# Designing an antibody Fv against an archaeal DUF1805 protein

The target, a DUF1805 domain-containing protein from Archaea: MLIEQIPLENGCALGLRFEMQKYPLLVIRAEKGFLMCGYLNVSAAETLGDVAVKVKGVQSFGDMLKATVVEVTKFARELGVETGMTGREALEKMF

The starting antibody Fv: VH: DVQLQESGPGLVKPSQSLSLTCTVTGYSHNPDYYINWIRQFPGNELEWMGYINSGGNTKYNPSLKSRISITRDTSKNQFFLQLNPVTTEDTATYYCAREKDTTELFEYWGQGTLVTVSA VL: DIKMTQSPSLMSASPGEKVTMTCSASSSVETVYWYQQKPRSSPKPWIYLTKKLASGVPARFSGSGSGTSYSLTISSMEAEDAATYYCQQDRYGPYTFGAGTKLEIK

Predicted complex (target, then binder):
Amino acid sequence: MLIEQIPLENGCALGLRFEMQKYPLLVIRAEKGFLMCGYLNVSAAETLGDVAVKVKGVQSFGDMLKATVVEVTKFARELGVETGMTGREALEKMF
Amino acid sequence: DVQLQESGPGLVKPSQSLSLTCTVTGYSHNPDYYINWIRQFPGNELEWMGYINSGGNTKYNPSLKSRISITRDTSKNQFFLQLNPVTTEDTATYYCAREKDTTELFEYWGQGTLVTVSA
Amino acid sequence: DIKMTQSPSLMSASPGEKVTMTCSASSSVETVYWYQQKPRSSPKPWIYLTKKLASGVPARFSGSGSGTSYSLTISSMEAEDAATYYCQQDRYGPYTFGAGTKLEIK
Repeated sequence: MLIEQIPLENGCALGLRFEMQKYPLLVIRAEKGFLMCGYLNVSAAETLGDVAVKVKGVQSFGDMLKATVVEVTKFARELGVETGMTGREALEKMF
Repeated sequence: DVQLQESGPGLVKPSQSLSLTCTVTGYSHNPDYYINWIRQFPGNELEWMGYINSGGNTKYNPSLKSRISITRDTSKNQFFLQLNPVTTEDTATYYCAREKDTTELFEYWGQGTLVTVSA
Repeated sequence: DIKMTQSPSLMSASPGEKVTMTCSASSSVETVYWYQQKPRSSPKPWIYLTKKLASGVPARFSGSGSGTSYSLTISSMEAEDAATYYCQQDRYGPYTFGAGTKLEIK
């Protein structure tokens, strides 16, 4: 398991990497929400009222930051997060 | 600490293939990486050529189009640059550099290897 | 491609002088990186994310800027600061570098 501080322009996020069997579980948490990898379920985050966004096809924190956001929750959209942004751009709106 | 070293032929003829190896040694706590190839021309201009990441994904500078290939042998911690075909304009010092995945800073650079393309 | 333009291309400073060099992007970028290179050496990481100092970089160095306009400042020139400084962006298109500012000691 790896926990890493990830400096961004608008704040410092916290990255969590947990080794599953073949691919890592990855999460990067900002102040107001989080970026999830393909292992996690956006519908669950939506039901919980989370500010959350999802990227796919990622195996590192760097991949997460460079990847294109494919799903967003309602509360993430209220912060100006949209699909098509990079993970980094989405996280920057969550401070 | 991480060390990188470039190796390969210092002289290549025009129209042939340039092949270089980056050997990475040392310990990194984070297993994730982006290994970049960057070259420096005789006038000191730097050009990013492309990278390969820990997942095996590549990205290339469009100016190099289909001439460039970056591959790896994870069992030997080696990374390979191929540029084919070359012209005299490809004469440069070639560096490999390890990009920190979260900041995108080129933290570790090899010492560089000069490649001259000459008839 | 984003063109990074550094100015001046060559400058000199006496010990103790304040030094400022600039890096201008052809369109807005989020951030820039700076590298220091001395003769016969590879570039060294110097400043990242516009203003954060890389490991081992003296506190007299600082970076600033936003959008299309960025700068590197040395508050008090020292002889060891004589080098070429390159700015770089990696947010849009291929990663691109400026042509460098060569800083000499008087």

HC and LC mark the binder's heavy and light chains, each numbered sequentially, and residues without a chain label are the target's. All structures here are computed, as is every verdict on whether a change strengthens, weakens or maintains binding.

The site combines strand residues Glu4 and Ile6, loop residues such as Glu9 and Ser60, and two helical stretches, one carrying Phe61, Gly62, Asp63 and Lys66, the other Arg88 and Glu89. Each round alters the current lead, which at first is the starting design.

## The heavy-chain loops around Ser60 to Lys66

Round 1. HC Asn30 hydrogen-bonds to Glu4, and HC Asp32 forms a salt bridge with Arg17 and rests against Ser60. HC Gly55 grazes Gln59, while LC Arg91 lies against the like-charged Arg88. What follows from HC Asn30Ser/Asp32Ser/Gly55Ile with LC Arg91Gly?

Prediction: Binding is much weaker, and the variant cannot be placed reliably on the target. Lost polar contacts may contribute, but no single change can be blamed.

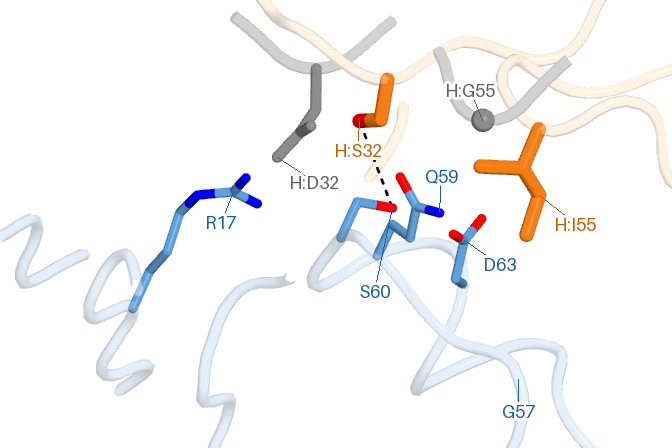
HC Asp32Ser and Gly55Ile near Arg17, Gln59, Ser60 and Asp63, with old side chains gray, new ones orange and target residues blue. Throughout, dashed lines are the polar contacts of just the one model drawn; the discussion ignores those that don't recur across predictions.

Round 2. HC Tyr34 packs against Gly62 and Lys66 and hydrogen-bonds to both the side chain and backbone of Asp63. LC Leu49 contacts Pro7, and LC Thr50 brushes Glu9. How does HC Asp32Ser/Tyr34His with LC Leu49Phe/Thr50Ser fare?

Prediction: A large loss, with no dependable model of the complex. The partners of Arg17 and Asp63 are replaced together, so either change, or those in the light chain, could matter.

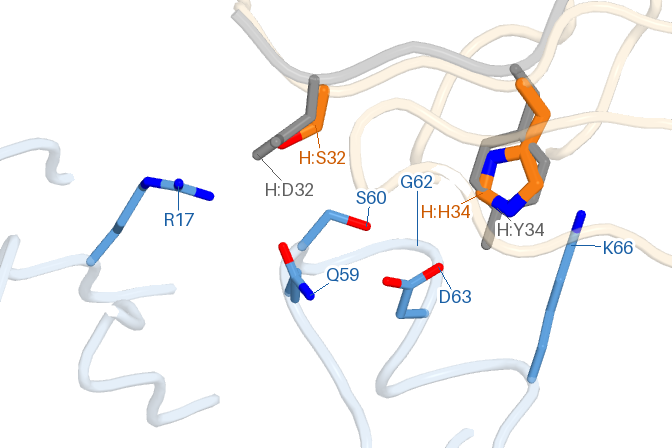
HC Tyr34His and Asp32Ser beside Arg17, Ser60, Gly62, Asp63 and Lys66.

Round 3. HC Tyr34Phe keeps the ring that meets Gly62 and Lys66 and removes the hydroxyl that reaches Asp63. What does this do to binding?

Prediction: The variant is predicted to bind far more weakly, and its placement is uncertain. The hydrogen bonds to Asp63 probably help anchor the starting design.

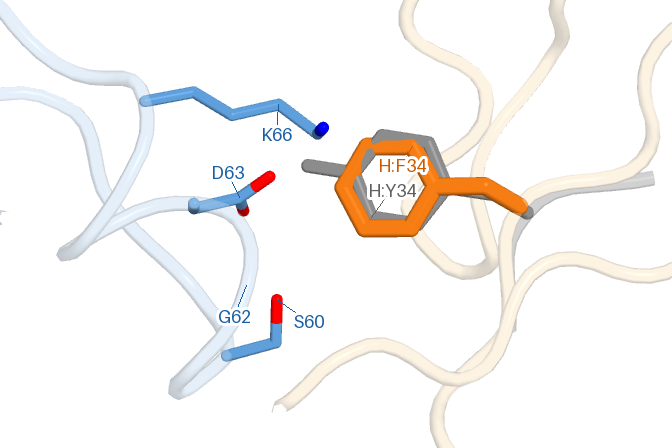
HC Tyr34Phe with Ser60, Gly62, Asp63 and Lys66.

Round 4. HC Asp32Glu lengthens the partner of Arg17 and Ser60 by one carbon, keeping its charge. How does the design respond?

Prediction: Binding is weaker, again without a trustworthy pose. Side-chain length may matter here as well as charge.

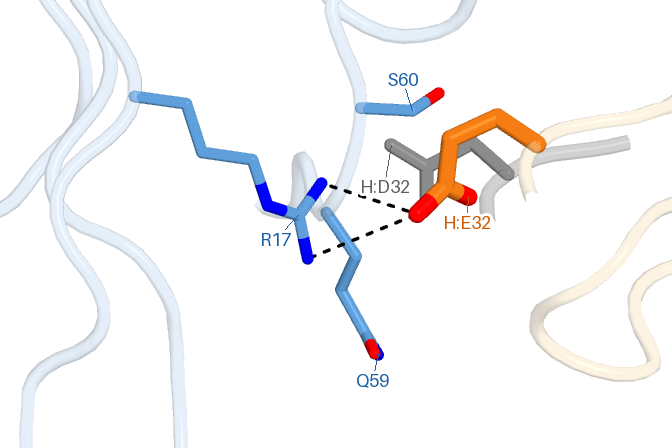
HC Asp32Glu near Arg17, Gln59 and Ser60.

Round 5. HC His29 has no steady target contact, whereas HC Asn30 meets Glu4, HC Tyr34 meets the Asp63 helix and LC Leu49 meets Pro7. What comes of HC His29Leu/Asn30Asp/Tyr34His with LC Leu49Ala?

Prediction: Binding is much weaker, and no clear pose emerges. An acid facing Glu4 and the missing tyrosine are both plausible causes, which this variant cannot separate.

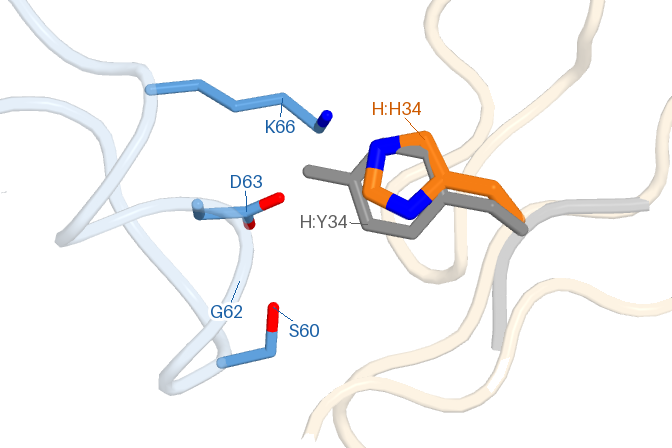
HC Tyr34His near Gly62, Asp63 and Lys66, with the variant laid onto the earlier design's pose.

Round 6. HC Glu104 leans on Lys66 and forms salt bridges with both Lys66 and Arg88. What happens when HC Glu104Tyr puts an aromatic ring there?

Prediction: A large loss, leaving the binding geometry unresolved. A neutral ring probably cannot replace a carboxylate between two positive side chains.

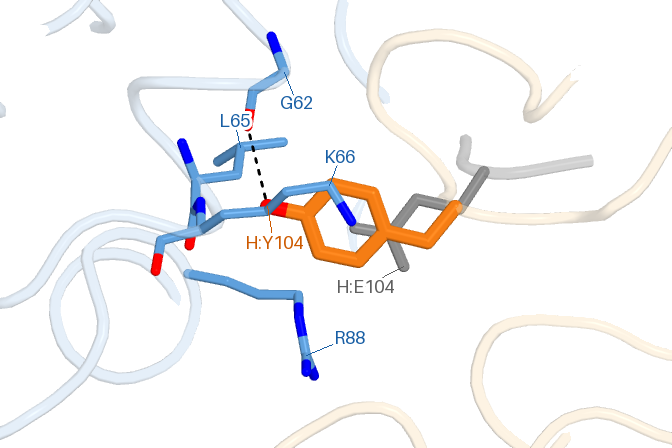
HC Glu104Tyr among Gly62, Leu65, Lys66 and Arg88.

Round 7. HC Gly55 makes only glancing contact with Gln59. What is the effect of the long, positive side chain of HC Gly55Lys?

Prediction: Binding is far weaker, with no reliable pose. The contacts do not explain this, though the loop may need glycine's small size or backbone freedom.

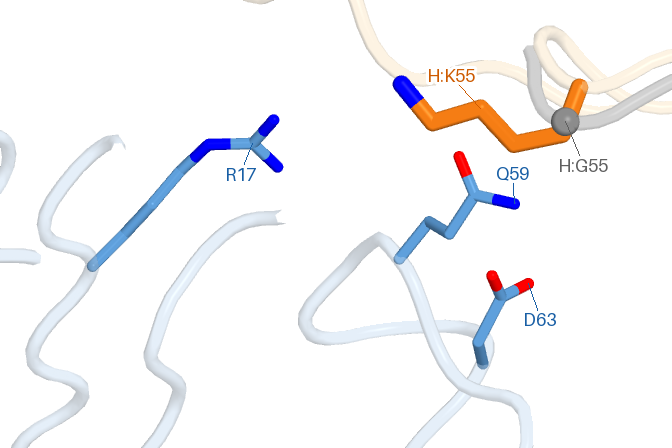
HC Gly55Lys near Arg17, Gln59 and Asp63.

## The Glu89 edge and the patch around Phe61

Round 8. LC Tyr92 just reaches Glu89. How does the smaller side chain of LC Tyr92Val compare?

Prediction: Binding is about the same, and the current lead stays. LC Val92 has no steady target contact. Elsewhere, HC Tyr51 gains packing against Lys66 and HC Thr102 loses its backbone hydrogen bond to Arg88. The LC Tyr92 ring seems to contribute little.

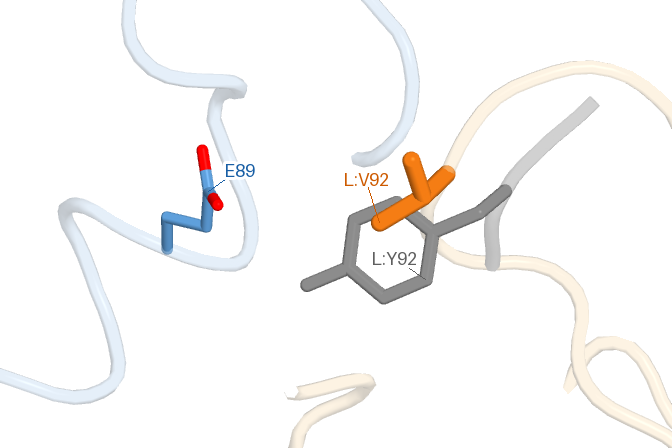
LC Tyr92Val beside Glu89.

Round 9. HC Asp101 packs against Gly62 and hydrogen-bonds to its backbone, but sits near the like-charged Glu4. LC Glu30 is similarly close to Glu89. HC Tyr34 still holds Asp63, and LC Gly93 has no steady contact. What results from HC Tyr34Phe/Asp101Trp with LC Glu30Ser/Gly93Tyr?

Prediction: A large gain, and this becomes the current lead. The pose shifts, with HC Trp101 spreading over Ile6, Phe61, Gly62 and Leu65. LC Ser30 packs against and hydrogen-bonds to Glu89, HC Phe34 keeps Gly62 and Lys66, and LC Tyr93 grazes Lys66. The salt bridges from HC Asp32 to Arg17 and from HC Lys100 to Glu4 disappear.

Covering a hydrophobic patch and relieving two acid-acid repulsions probably outweigh those losses, although no change is isolated. HC Tyr34Phe, costly alone in round 3, is carried forward here: what a residue is worth can depend on its neighbours and the pose.

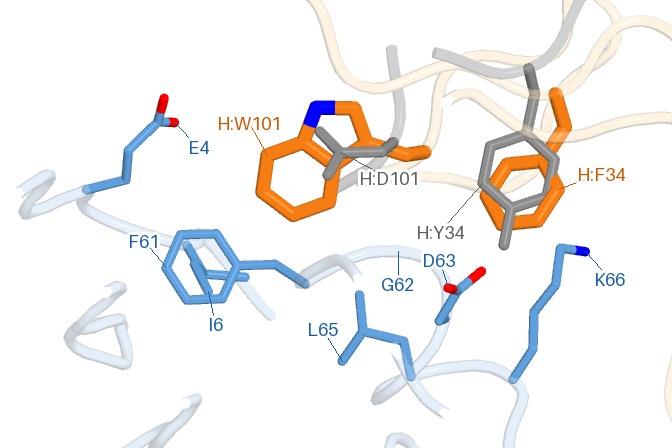
HC Asp101Trp and Tyr34Phe against Glu4, Ile6, Phe61, Gly62, Asp63, Leu65 and Lys66.

## The Glu9 loop

Round 10. In the current lead, LC Lys52 lightly touches Leu8 and Glu9. What does the shorter, neutral LC Lys52Asn do?

Prediction: The variant is predicted to bind more tightly and takes over as the current lead. LC Asn52 hydrogen-bonds to Glu9, while HC Asp32 loses a hydrogen bond to Ser60. A well-placed amide seems more useful here than an opposite charge that forms no salt bridge.

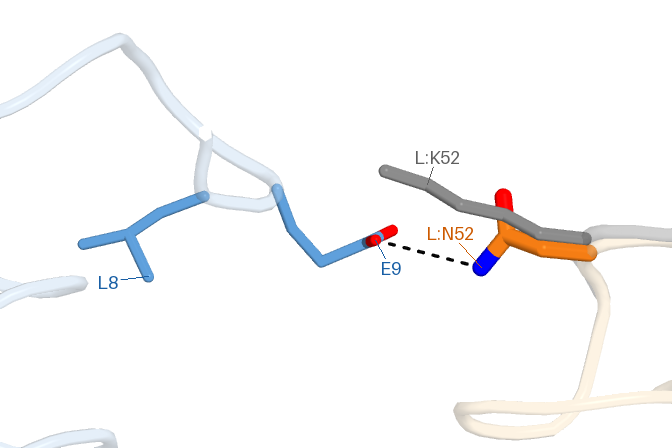
LC Lys52Asn next to Leu8 and Glu9.

## Heavy-chain positions in and behind the interface

Round 11. HC Glu107 makes no steady contact with the target. What is the effect of shortening it with HC Glu107Asp?

Prediction: Binding is much weaker. HC Asp107 has no steady contact either, but LC Arg91 leaves Thr86 and approaches the like-charged Arg88, while HC Lys59 and HC Trp101 gain hydrogen bonds to Thr68 and Arg88, respectively. The effect is presumably indirect, perhaps through the shape of CDR-H3.

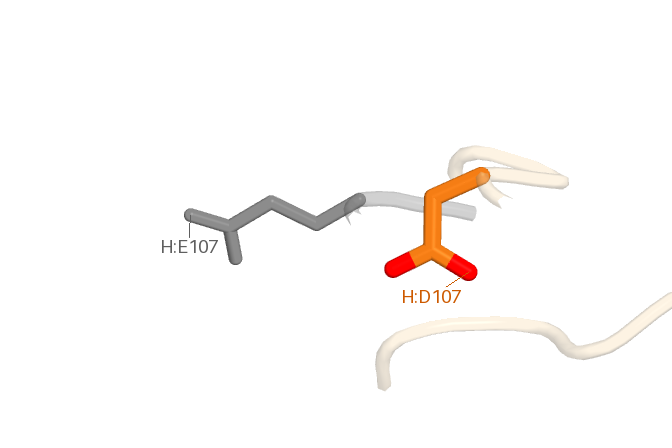
HC Glu107Asp, with no target residue close enough to draw.

Round 12. HC Tyr51 packs against Lys66, and HC Asn53 hydrogen-bonds to Asp63. HC Ser54 skims Ser60, as HC Thr103 does Arg88. Where does HC Tyr51Trp/Asn53Thr/Ser54Ala/Thr103Asp leave the design?

Prediction: It is predicted to bind far more weakly. HC Trp51 still meets Lys66, but HC Thr53 only brushes Asp63, HC Ala54 loses contact, and HC Asp103 forms no salt bridge with Arg88. HC Phe34 also slips off Gly62, and HC Trp101 off Ile6. The lost hydrogen bond and packing are likely contributors, though the changes cannot be judged separately.

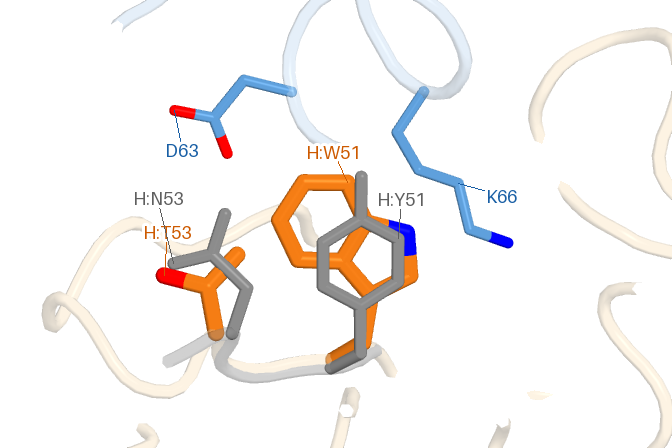
HC Tyr51Trp and Asn53Thr near Asp63 and Lys66, with the old binder laid onto the new pose.

Round 13. HC Lys59 has no lasting target contact in the current lead. What does reversing its charge with HC Lys59Glu bring?

Prediction: A large loss. HC Glu59 is also without steady contact, so the contacts offer no explanation.

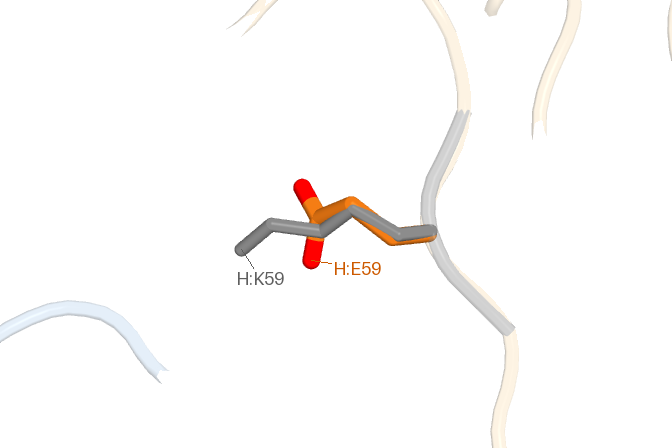
HC Lys59Glu, with the old binder laid onto the new pose and no target residue close enough to draw.

## The helix faces at Gly62 and Arg88

Round 14. HC Phe34 lies against Gly62 and Lys66. How does the smaller, more polar ring of HC Phe34His perform?

Prediction: Binding is much weaker. HC His34 keeps Lys66 but loses Gly62, and HC Tyr51 comes away from Lys66. New contacts from HC Asp32 to Ser60 and Gly62 do not compensate. A six-membered ring probably covers this surface better, consistent with the losses in both earlier histidine variants.

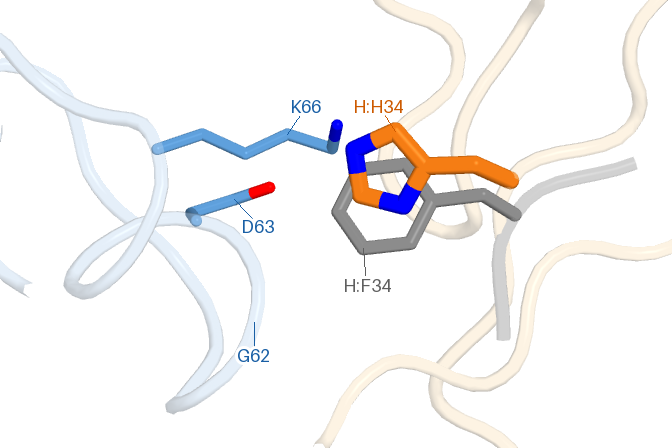
HC Phe34His with Gly62, Asp63 and Lys66.

Round 15. LC Thr31 hydrogen-bonded to Glu9 at the start but has no steady contact in the current lead. What happens with LC Thr31Tyr?

Prediction: Binding is stronger, and the change is kept. LC Tyr31 packs against Arg88, and LC Leu49 now does too. The ring probably adds contact area along the arginine's long side chain, which the threonine did not reach.

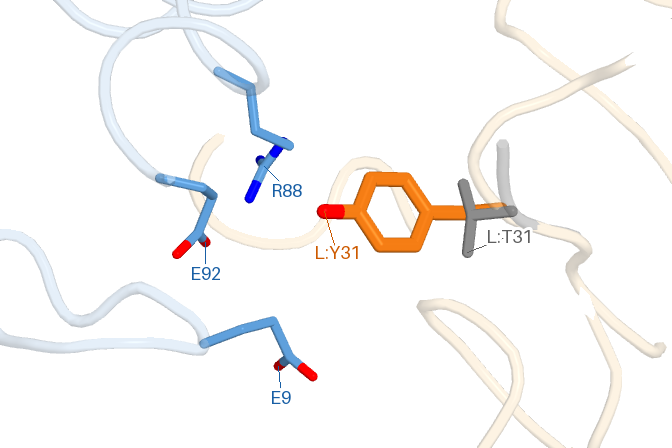
LC Thr31Tyr near Glu9, Arg88 and Glu92.

## What the target wants from a binder

The best design comes from round 15 and carries HC Tyr34Phe/Asp101Trp with LC Glu30Ser/Thr31Tyr/Lys52Asn/Gly93Tyr. Its interface is modelled with confidence, and it is predicted to bind far more tightly than the starting design.

Its sequence: VH: DVQLQESGPGLVKPSQSLSLTCTVTGYSHNPDYFINWIRQFPGNELEWMGYINSGGNTKYNPSLKSRISITRDTSKNQFFLQLNPVTTEDTATYYCAREKWTTELFEYWGQGTLVTVSA VL: DIKMTQSPSLMSASPGEKVTMTCSASSSVSYVYWYQQKPRSSPKPWIYLTKNLASGVPARFSGSGSGTSYSLTISSMEAEDAATYYCQQDRYYPYTFGAGTKLEIK

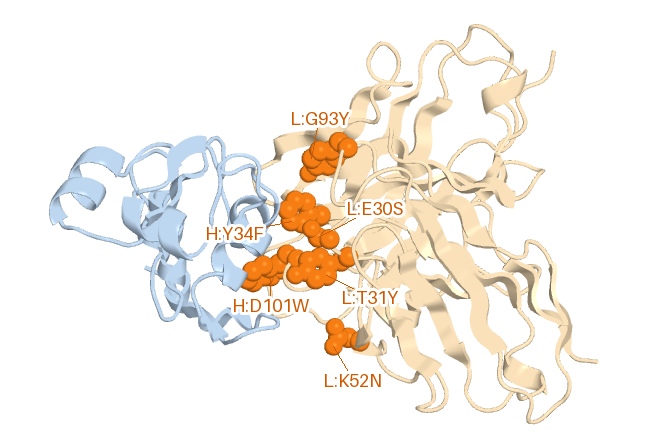
The whole final complex, with the target pale blue, the binder pale orange and side chains that differ from the start as orange spheres.

The predictions favor aromatic packing surrounded by well-placed polar contacts. HC Trp101 covers Ile6, Phe61, Gly62 and Leu65, though it was tested only alongside other changes. HC Phe34 lies on Gly62 and Lys66, and LC Tyr31 on Arg88. The target's positive residues pair with acids, Lys66 with HC Glu99 and Arg88 with HC Glu104. Its acids take neutral hydrogen-bond donors, with LC Asn52 at Glu9, HC Asn53 at Asp63 and LC Ser30 at Glu89, which also forms a salt bridge with LC Arg91.

The predictions argue against histidine at HC 34, removing that position's hydroxyl on its own in the starting pose, tyrosine at HC 104 and a large side chain at HC 55. Acids facing Glu4 or Glu89 also look unfavorable, on less direct evidence. They favor keeping HC Lys59 and HC Glu107 as well, since changing either brings a large predicted loss even though neither steadily touches the target.